# Substitutions in a nanobody against an Enterococcus ThiS family protein

The target is a ThiS family protein from Enterococcus, one of a group of small sulfur carriers that end in a pair of glycines.

Target sequence: MMDINYLGKKQSFKISNLGEAINNLKGTDEDFKKAFFDQQEELKWNTVFVVNENVVEKNQIFSKELSEDSEVIVLLQLSGG

The binder is a nanobody (VHH) of 124 residues.

Starting sequence: QVQLVESGGGLVQPGGSLRLSCAASGFSVSDYDMAWFRQAPGKEREGVSWLLVVYNTRTYVDSVKDRFTISRHNANNTVYLQMNMLKPEDTAIYYCAAIEGGLYLNLNGDYDYWGQGTQVTVSS

Structure prediction before any mutation:
């Protein structure tokens, strides 16, 4: 079961693919969508996912497979170029 | 009058351990995102470890993952960096940094407050 922490709240999923979980949240949680997706409904460039104390590489976010009981933390990165 | 004071640096042999302390005053470490950066001779300052208020999130640069642990102790308003299995390439001045907590991860050193640094030298 994957736990995703964002905007001070937590959602749990029986999904092992991070991309599937993100897309589920995009479709079911308007606050999540508003915070992390742009007006083209693409993930904002400065969205950061931390999994088990590691930042997930941007090109791996939607393909990332997680073990059971993984904790995901969603943050924004400032000062991108 | 915000102040960060690092201590605990020194000379250590490869494979050794050190614990760095960052004593904060003028704010509560429980309200601030805290980080350690380091700068080796001739190199740019780089991030080492981050401890965020939000979810008590910790993260590390890959080269120190599983060797370094960041922590905070709210009662003495201090942040620690436990450094194990030290290597010569860890030789640097280590800096503590702070910024008011939020939903951001500031990997690149955009912090409001900095200490003066403590020297860590790993040499045989």
């Amino acid at each position: 079961m994957m736990d995703i922490n964002y905007l001070g709240k937590k959602q749990s999923f029986k999904i092992s693919n991070l991309g599937e979980a993100i897309n589920n949240l995009k479709g079911t949680d308007e606050d999540f969508k508003k915070a992390f997706f742009d007006q083209q409904e693409e993930l904002k460039w400065n969205t950061v996912f931390v999994v088990n104390e590691n930042v997930v590489e941007k090109n791996q976010i939607f393909s990332k497979e997680l073990s059971e009981d993984s904790e995901v933390i969603v943050l924004l990165q400032l000062s991108g170029g | 009058q915000v102040q960060l004071v690092e201590s605990g640096g020194g000379l250590v042999q490869p494979g050794g351990s050190l614990r760095l302390s960052c004593a904060a005053s003028g704010f509560s470490v429980s309200d601030y995102d805290m980080a350690w950066f380091r700068q080796a001779p001739g190199k740019e300052r780089e991030g080492v470890s981050w401890l965020l208020v939000v979810y008590n999130t910790r993260t590390y640069v890959d080269s120190v993952k599983d060797r370094f642990t960041i922590s905070r102790h709210n009662a003495n308003n201090t942040v620690y960096l436990q450094m194990n299995m030290l290597k010569p390439e860890d030789t640097a001045i280590y800096y503590c940094a702070a910024i008011e907590g939020g939903l951001y991860l500031n990997l690149n050193g955009d912090y409001d407050y900095w200490g003066q640094g403590t020297q860590v030298t790993v040499s045989s």

Numbering is sequential along each chain and follows no antibody scheme. All structures and outcomes here are computed, so they are predictions of binding, not measurements.

The site combines hydrophobic strand residues of the target (Ile73, Leu75, Leu76) with a turn at Leu7 and Gly8, a polar loop at Glu53 and Asn54, and the tail beginning at Gln77. In the starting design, the binder's CDR2 loop meets the turn, Ile73 and Leu75, and joins nearby framework residues against the polar loop. CDR3 lies along target Leu76 and Leu78. Each mutant is made from the running best, initially this design, and compared with it.

## L103G/Y104P

The CDR3 mutant L103G/Y104P is predicted to bind far more weakly and is set aside. Binder Leu103 normally makes a backbone hydrogen bond with target Leu76, while Tyr104 rests against target Leu76 and Leu78. The mutant cannot be placed reliably on the target. Glycine loosens a backbone, and proline restricts it and removes an amide hydrogen, so either could disturb this pairing.

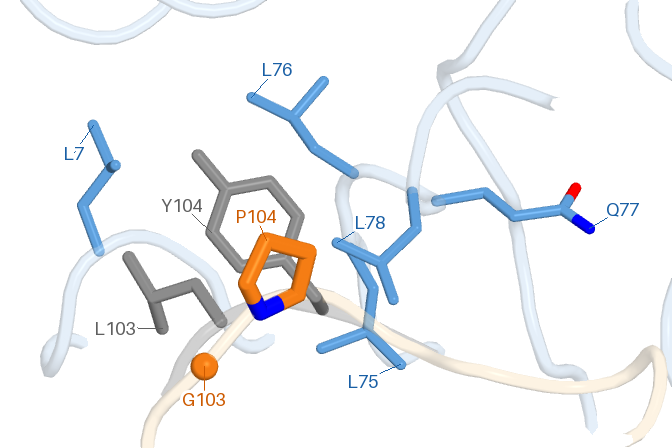
L103G/Y104P beside target Leu76 and Leu78, with old side chains in gray, new ones in orange and target residues in blue. Throughout, dashed lines are the polar contacts of just the one model drawn; some don't hold up in repeat predictions, and the text doesn't count them.

## L52E/L103M/Y104T

With L52E/L103M/Y104T the modelled interface improves, and this mutant becomes the running best. Binder Met103 keeps the backbone bond to target Leu76 and also reaches Leu7, a suitable partner for its flexible, nonpolar chain. Thr104 retains the tyrosine's partners, and Glu52 in CDR2 still touches target Leu75. Binder Thr59 shifts from target Glu53 to Asn54. The Leu7 contact may help, but no substitution is tested alone.

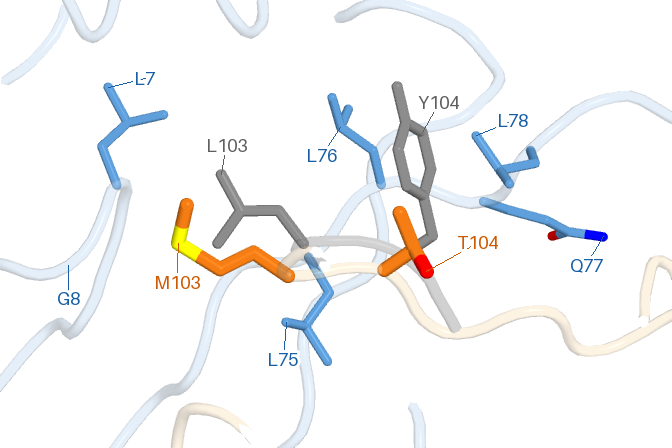
L103M and Y104T with target Leu7, Leu76 and Leu78.

## R58N/N108G

R58N/N108G makes the modelled interface deteriorate sharply. In the running best, Arg58 in CDR2 forms a salt bridge with target Glu53, whereas Asn108 in CDR3 only grazes target Gln77. No dependable arrangement emerges for the mutant. A short, neutral asparagine cannot replace the charge pair, although the added glycine may also contribute.

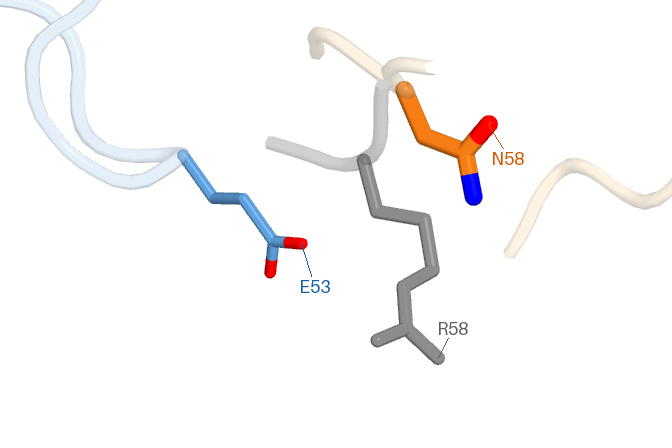
R58N opposite target Glu53.

## T104G/D110T

Much weaker binding is predicted for T104G/D110T. Within CDR3, Thr104 lies against target Leu76 and Leu78, and Asp110 skims the tail from Leu78 to Gly80. The mutant's placement is uncertain, but glycine plausibly costs both side-chain packing and loop stiffness.

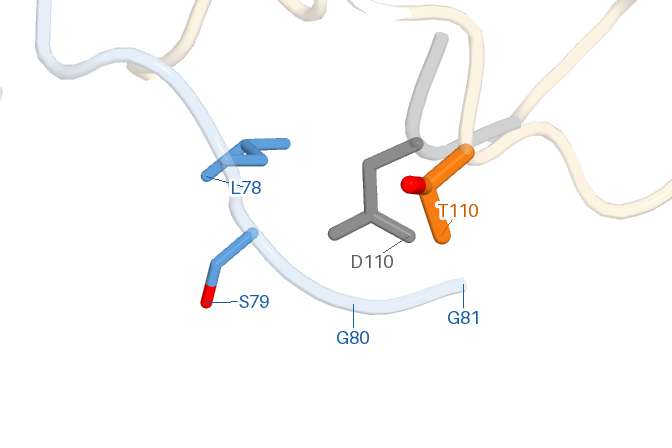
D110T near the target tail, Leu78 to Gly81.

## E52Q/R58Q

The CDR2 mutant E52Q/R58Q is predicted to bind far more weakly. Binder Glu52 contacts target Leu75 and Arg58 pairs with target Glu53, but the contacts of the glutamines cannot be assigned. Glutamine roughly preserves the shape of glutamate, which makes the lost salt bridge the likelier cause.

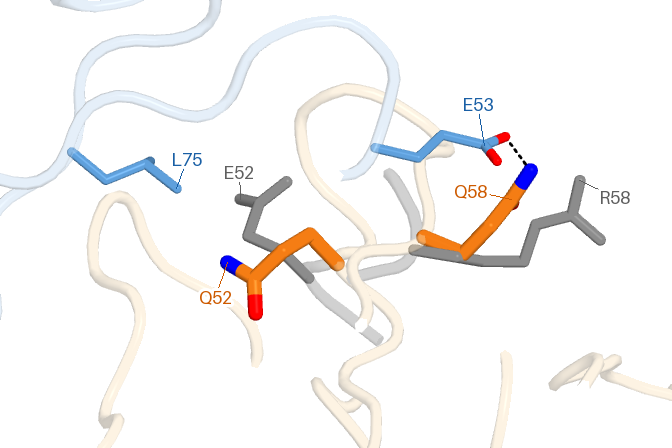
E52Q/R58Q with target Leu75 and Glu53.

## E52V/T59R/N106H

The modelled interface deteriorates greatly with E52V/T59R/N106H. Beforehand, binder Glu52 touches target Leu75, Thr59 touches target Asn54, and Asn106 in CDR3 hydrogen-bonds to the backbone of target Leu78. The mutant has no well-defined binding mode. Arginine and histidine may be too bulky here, though the effects cannot be separated.

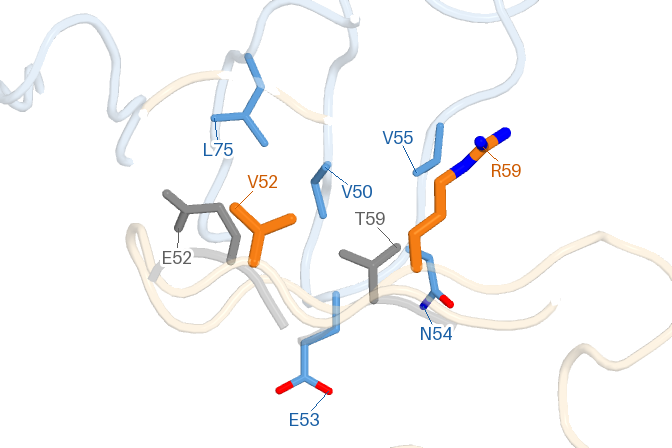
E52V and T59R among target Val50, Glu53, Asn54 and Leu75.

## E52V/N106D

E52V/N106D is predicted to bind more weakly and is not kept. Binder Val52 still meets target Leu75, while Asp106 bonds to the backbone of target Leu78 and Ser79 but no longer packs against Leu78. Nearby, target Leu76 loses its backbone bond with binder Met103 and its contact with Thr104. This loosening of CDR3 may outweigh the new polar contact.

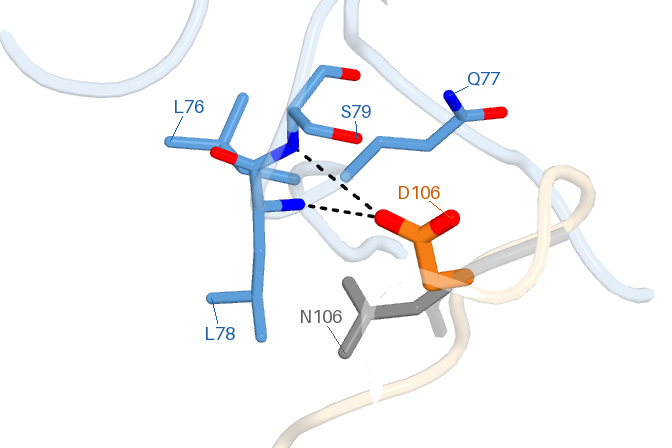
N106D alongside target Leu76 to Ser79.

## Y55W/T104G

For Y55W/T104G, predicted binding is far weaker. Tyr55 in CDR2 fits against target Asn5, Gly8, Ile73 and Leu75 and hydrogen-bonds to the backbone of Leu7 and Gly8. Tryptophan is larger and lacks the hydroxyl, while glycine removes the side chain that meets target Leu76 and Leu78. With no reliable complex, and with T104G already seen in another heavy loss, the tryptophan's share is unknown.

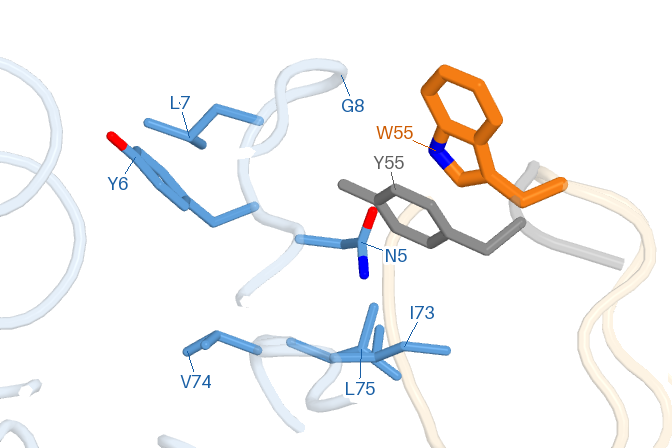
Y55W beside target Asn5 to Gly8, Ile73 and Leu75.

## S28T/M103G/T104Y

S28T/M103G/T104Y causes a large deterioration in the modelled interface, leaving the binder's position unresolved. Ser28 in CDR1 has no lasting target contact, and tyrosine at 104 is accommodated in the starting design. Suspicion therefore falls on Gly103, which removes the side chain touching target Leu7 and may loosen the backbone paired with Leu76.

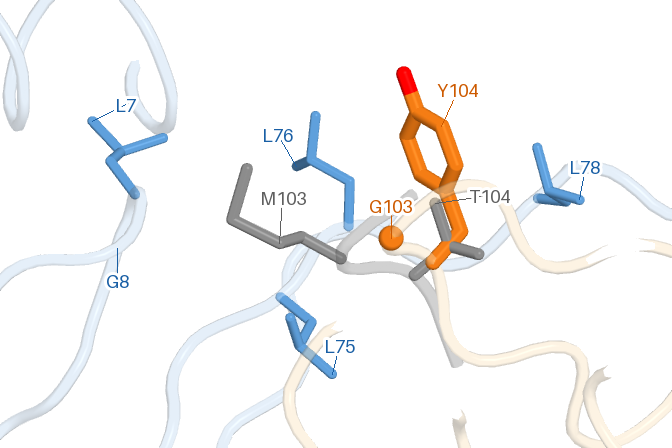
M103G and T104Y with target Leu7, Leu76 and Leu78.

## T59A/N106D

T59A/N106D is predicted to bind more tightly and is carried forward as the running best. Binder residue 59 leaves target Asn54 for Val50, a good match for alanine's methyl group, and Asp106 keeps the bond to the backbone of target Leu78. Target Val55 gains packing from binder Trp50 and a backbone bond with Tyr60, although framework bonds to target Asn52 and Asn54 disappear. Since N106D also occurs in the unfavorable E52V/N106D, the accompanying substitution evidently matters. Alanine may let CDR2 settle closer.

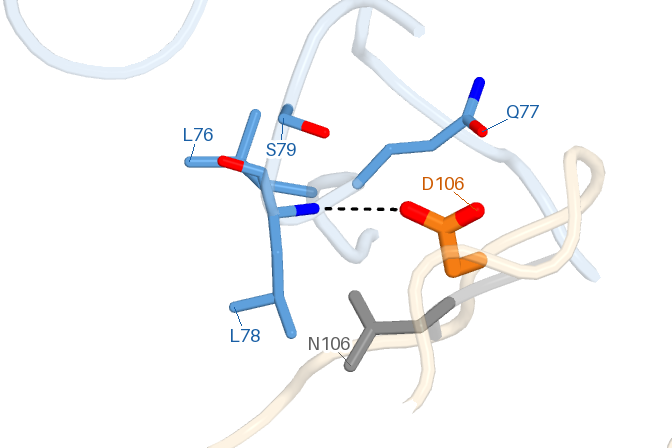
N106D with target Gln77, Leu78 and Ser79.

## T104Y/L107Y

With T104Y/L107Y in CDR3, the modelled interface deteriorates. Both rings find additional partners: Tyr104 adds target Leu76 to Leu78, and Tyr107 adds target Lys58 to Val48, Val55 and Gln77. However, binder residues 107 and 108 lose their hydrogen bonds to Gln77, and Thr57 and Met103 leave target Ile73 and Leu7, respectively. The extra bulk appears to displace neighboring contacts.

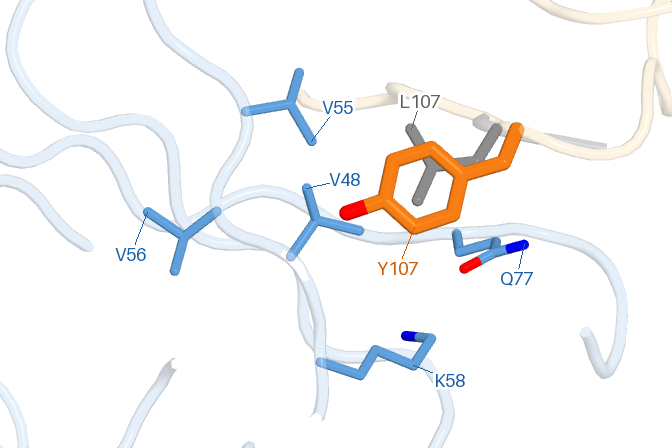
L107Y among target Val48, Val55, Lys58 and Gln77.

## Y55L/T104L/L105I

The mutant Y55L/T104L/L105I is predicted to bind much more weakly. Binder Leu55 only brushes target Ile73 and Leu75 and lacks the tyrosine's hydrogen bonds to the turn. Ile105 still touches target Leu75 but loses the backbone bond with Leu76, while Leu104 adds a contact with target Gln77. Both binder loops thus give up bonds to the target backbone, which probably contributes.

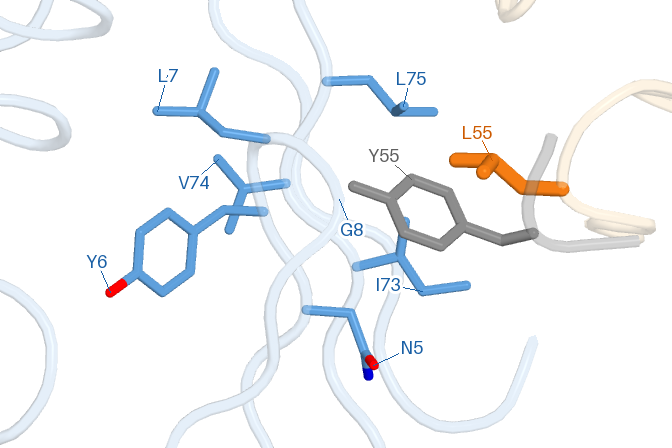
Y55L facing target Leu7, Gly8, Ile73 and Leu75.

## R58I/D110E

A steep fall in predicted binding follows R58I/D110E. Binder Ile58 touches target Glu53 but cannot form the salt bridge. Glu110 lies against target Leu78 and Ser79 without the aspartate's hydrogen bond to Ser79. The backbone bond between binder Leu105 and target Leu76 also goes, suggesting that simple contact compensates poorly for these polar interactions.

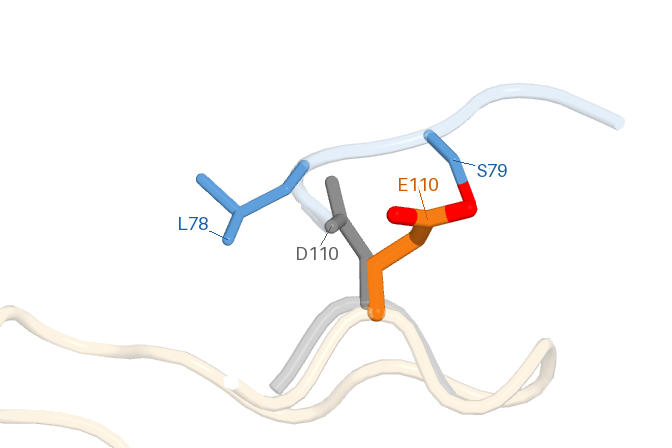
D110E next to target Leu78 and Ser79.

## L105W/D106L

The modelled interface deteriorates severely with L105W/D106L. In the running best, binder Leu105 rests on target Leu75 and pairs with the Leu76 backbone, while Asp106 bonds to the backbone of target Leu78. The mutant yields no trustworthy complex. Tryptophan may crowd the strand, and a leucine side chain cannot form hydrogen bonds.

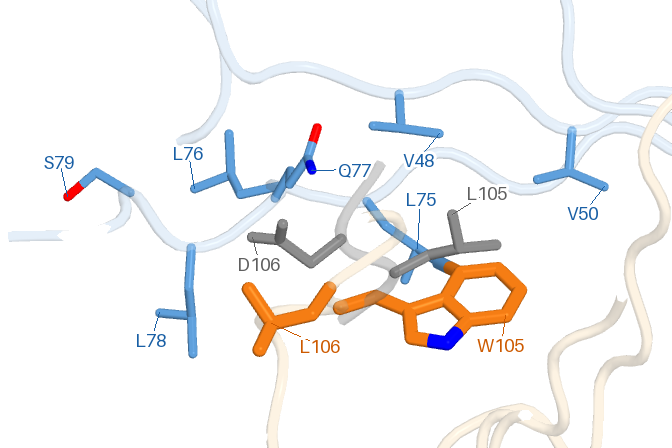
L105W/D106L with target Val48, Val50 and Leu75 to Ser79.

## Y55Q/R58Y/D110L

Y55Q/R58Y/D110L is expected to bind far more weakly. Binder Gln55 makes only glancing contacts where the tyrosine was seated. Tyr58 meets target Glu53 without a salt bridge, and Leu110 touches target Leu78 and Ser79 without a hydrogen bond. Each position loses a specific interaction, so the cost cannot be assigned to one.

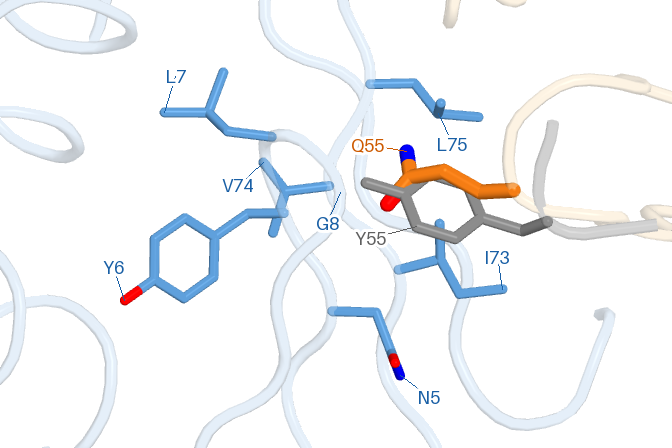
Y55Q near target Asn5 to Gly8 and Ile73 to Leu75.

## R58D/L107V

Predicted binding is much weaker with R58D/L107V. Binder Asp58 puts a negative charge beside target Glu53, turning attraction into likely repulsion. The shorter Val107 keeps its backbone bond to target Gln77 but no longer packs against Val48, Val55 or Gln77.

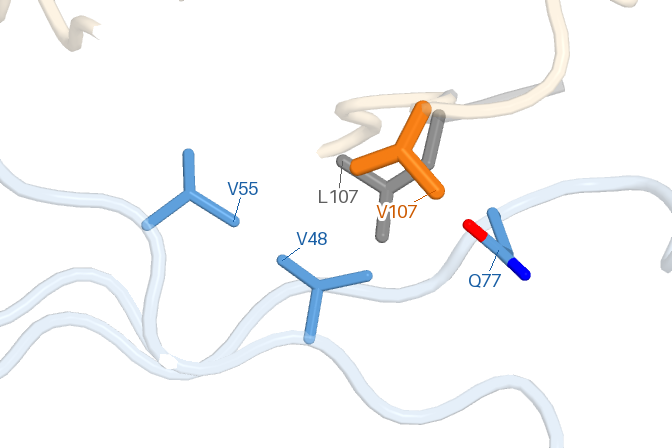
L107V with target Val48, Val55 and Gln77.

## E52L/D110N

E52L/D110N improves the modelled interface and becomes the running best. The restored binder Leu52 has only faint contact with target Leu75, and Asn110 exchanges the hydrogen bond to target Ser79 for packing against Leu78. Binder Leu105 replaces Leu107 against target Val48, while Tyr55 loses its contacts with target Leu7 and Leu75. These contacts do not clearly explain the gain. Removing negative charges beside nonpolar residues may lower the cost of shedding water.

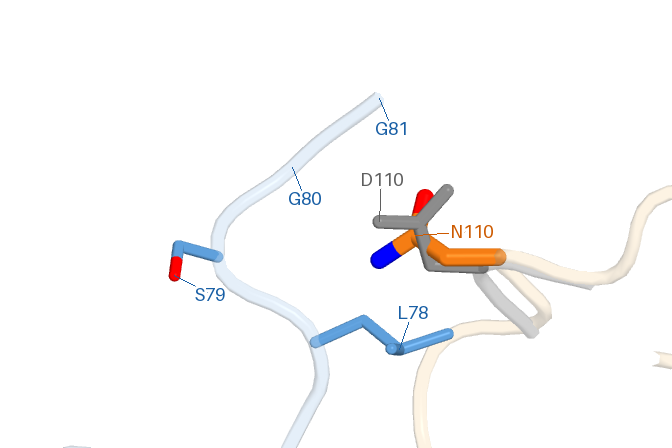
D110N beside target Leu78 to Gly81.

## S28T/M103L

S28T/M103L leaves predicted binding essentially unchanged, and the running best stands. Binder residue 28 still has no steady partner. Leu103 touches target Leu7 as methionine does and regains the backbone bond with Leu76, suggesting that either nonpolar side chain serves.

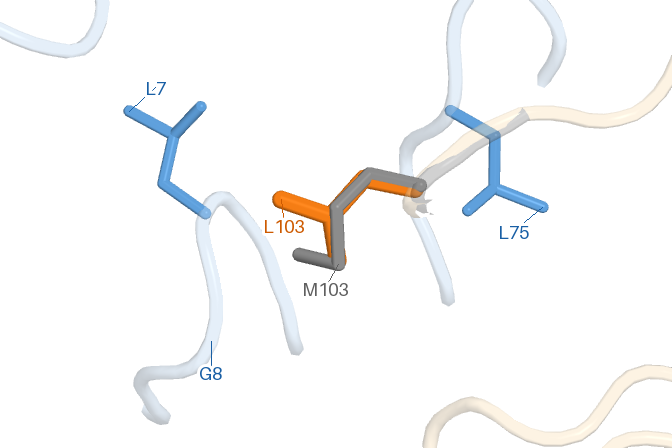
M103L with target Leu7, Gly8 and Leu75.

## The resulting design

The best design overall is the one produced by E52L/D110N, and it is predicted to bind far more tightly than the start. It carries T59A/L103M/Y104T/N106D/D110N, with position 52 back at leucine.

Final sequence: QVQLVESGGGLVQPGGSLRLSCAASGFSVSDYDMAWFRQAPGKEREGVSWLLVVYNTRAYVDSVKDRFTISRHNANNTVYLQMNMLKPEDTAIYYCAAIEGGMTLDLNGNYDYWGQGTQVTVSS

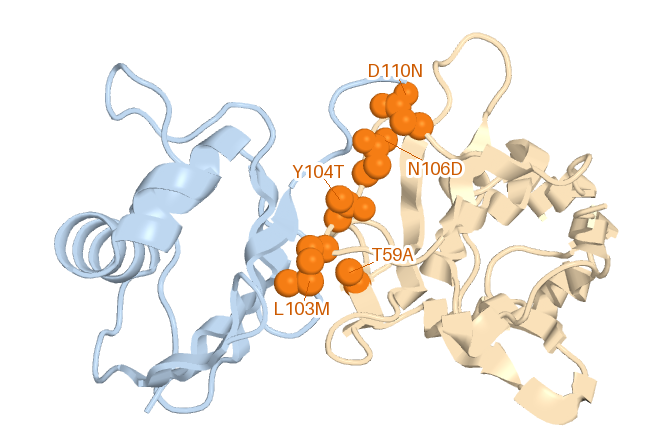
The whole final complex, with the target in pale blue, the binder in pale orange and side chains that differ from the start as orange spheres.

## What this target wants from a binder

In CDR2, the predictions favor tyrosine at 55, which combines packing against target Asn5, Gly8 and Ile73 with hydrogen bonds to the turn, and arginine at 58, opposite target Glu53. A small alanine at 59 suits target Val50, while binder Trp50 and framework Tyr60 engage target Val55.

In CDR3, they favor a backbone that follows the target from Leu76 to Leu78. Methionine or leucine at 103 covers target Leu7, threonine suffices at 104, and leucines at 105 and 107 preserve hydrogen bonds to target Leu76 and Gln77. Aspartate or asparagine at 106 bonds to the backbone of target Leu78. Leucine at 52 and asparagine at 110, tested together, are preferred to the acidic pair.

The predictions disfavor glycine or proline at 103 and 104 where tried, large rings at 105 to 107, replacement of Tyr55, and loss or reversal of the charge at 58. Because every mutant combines substitutions, these preferences are inferences, firmest where the same pattern recurs.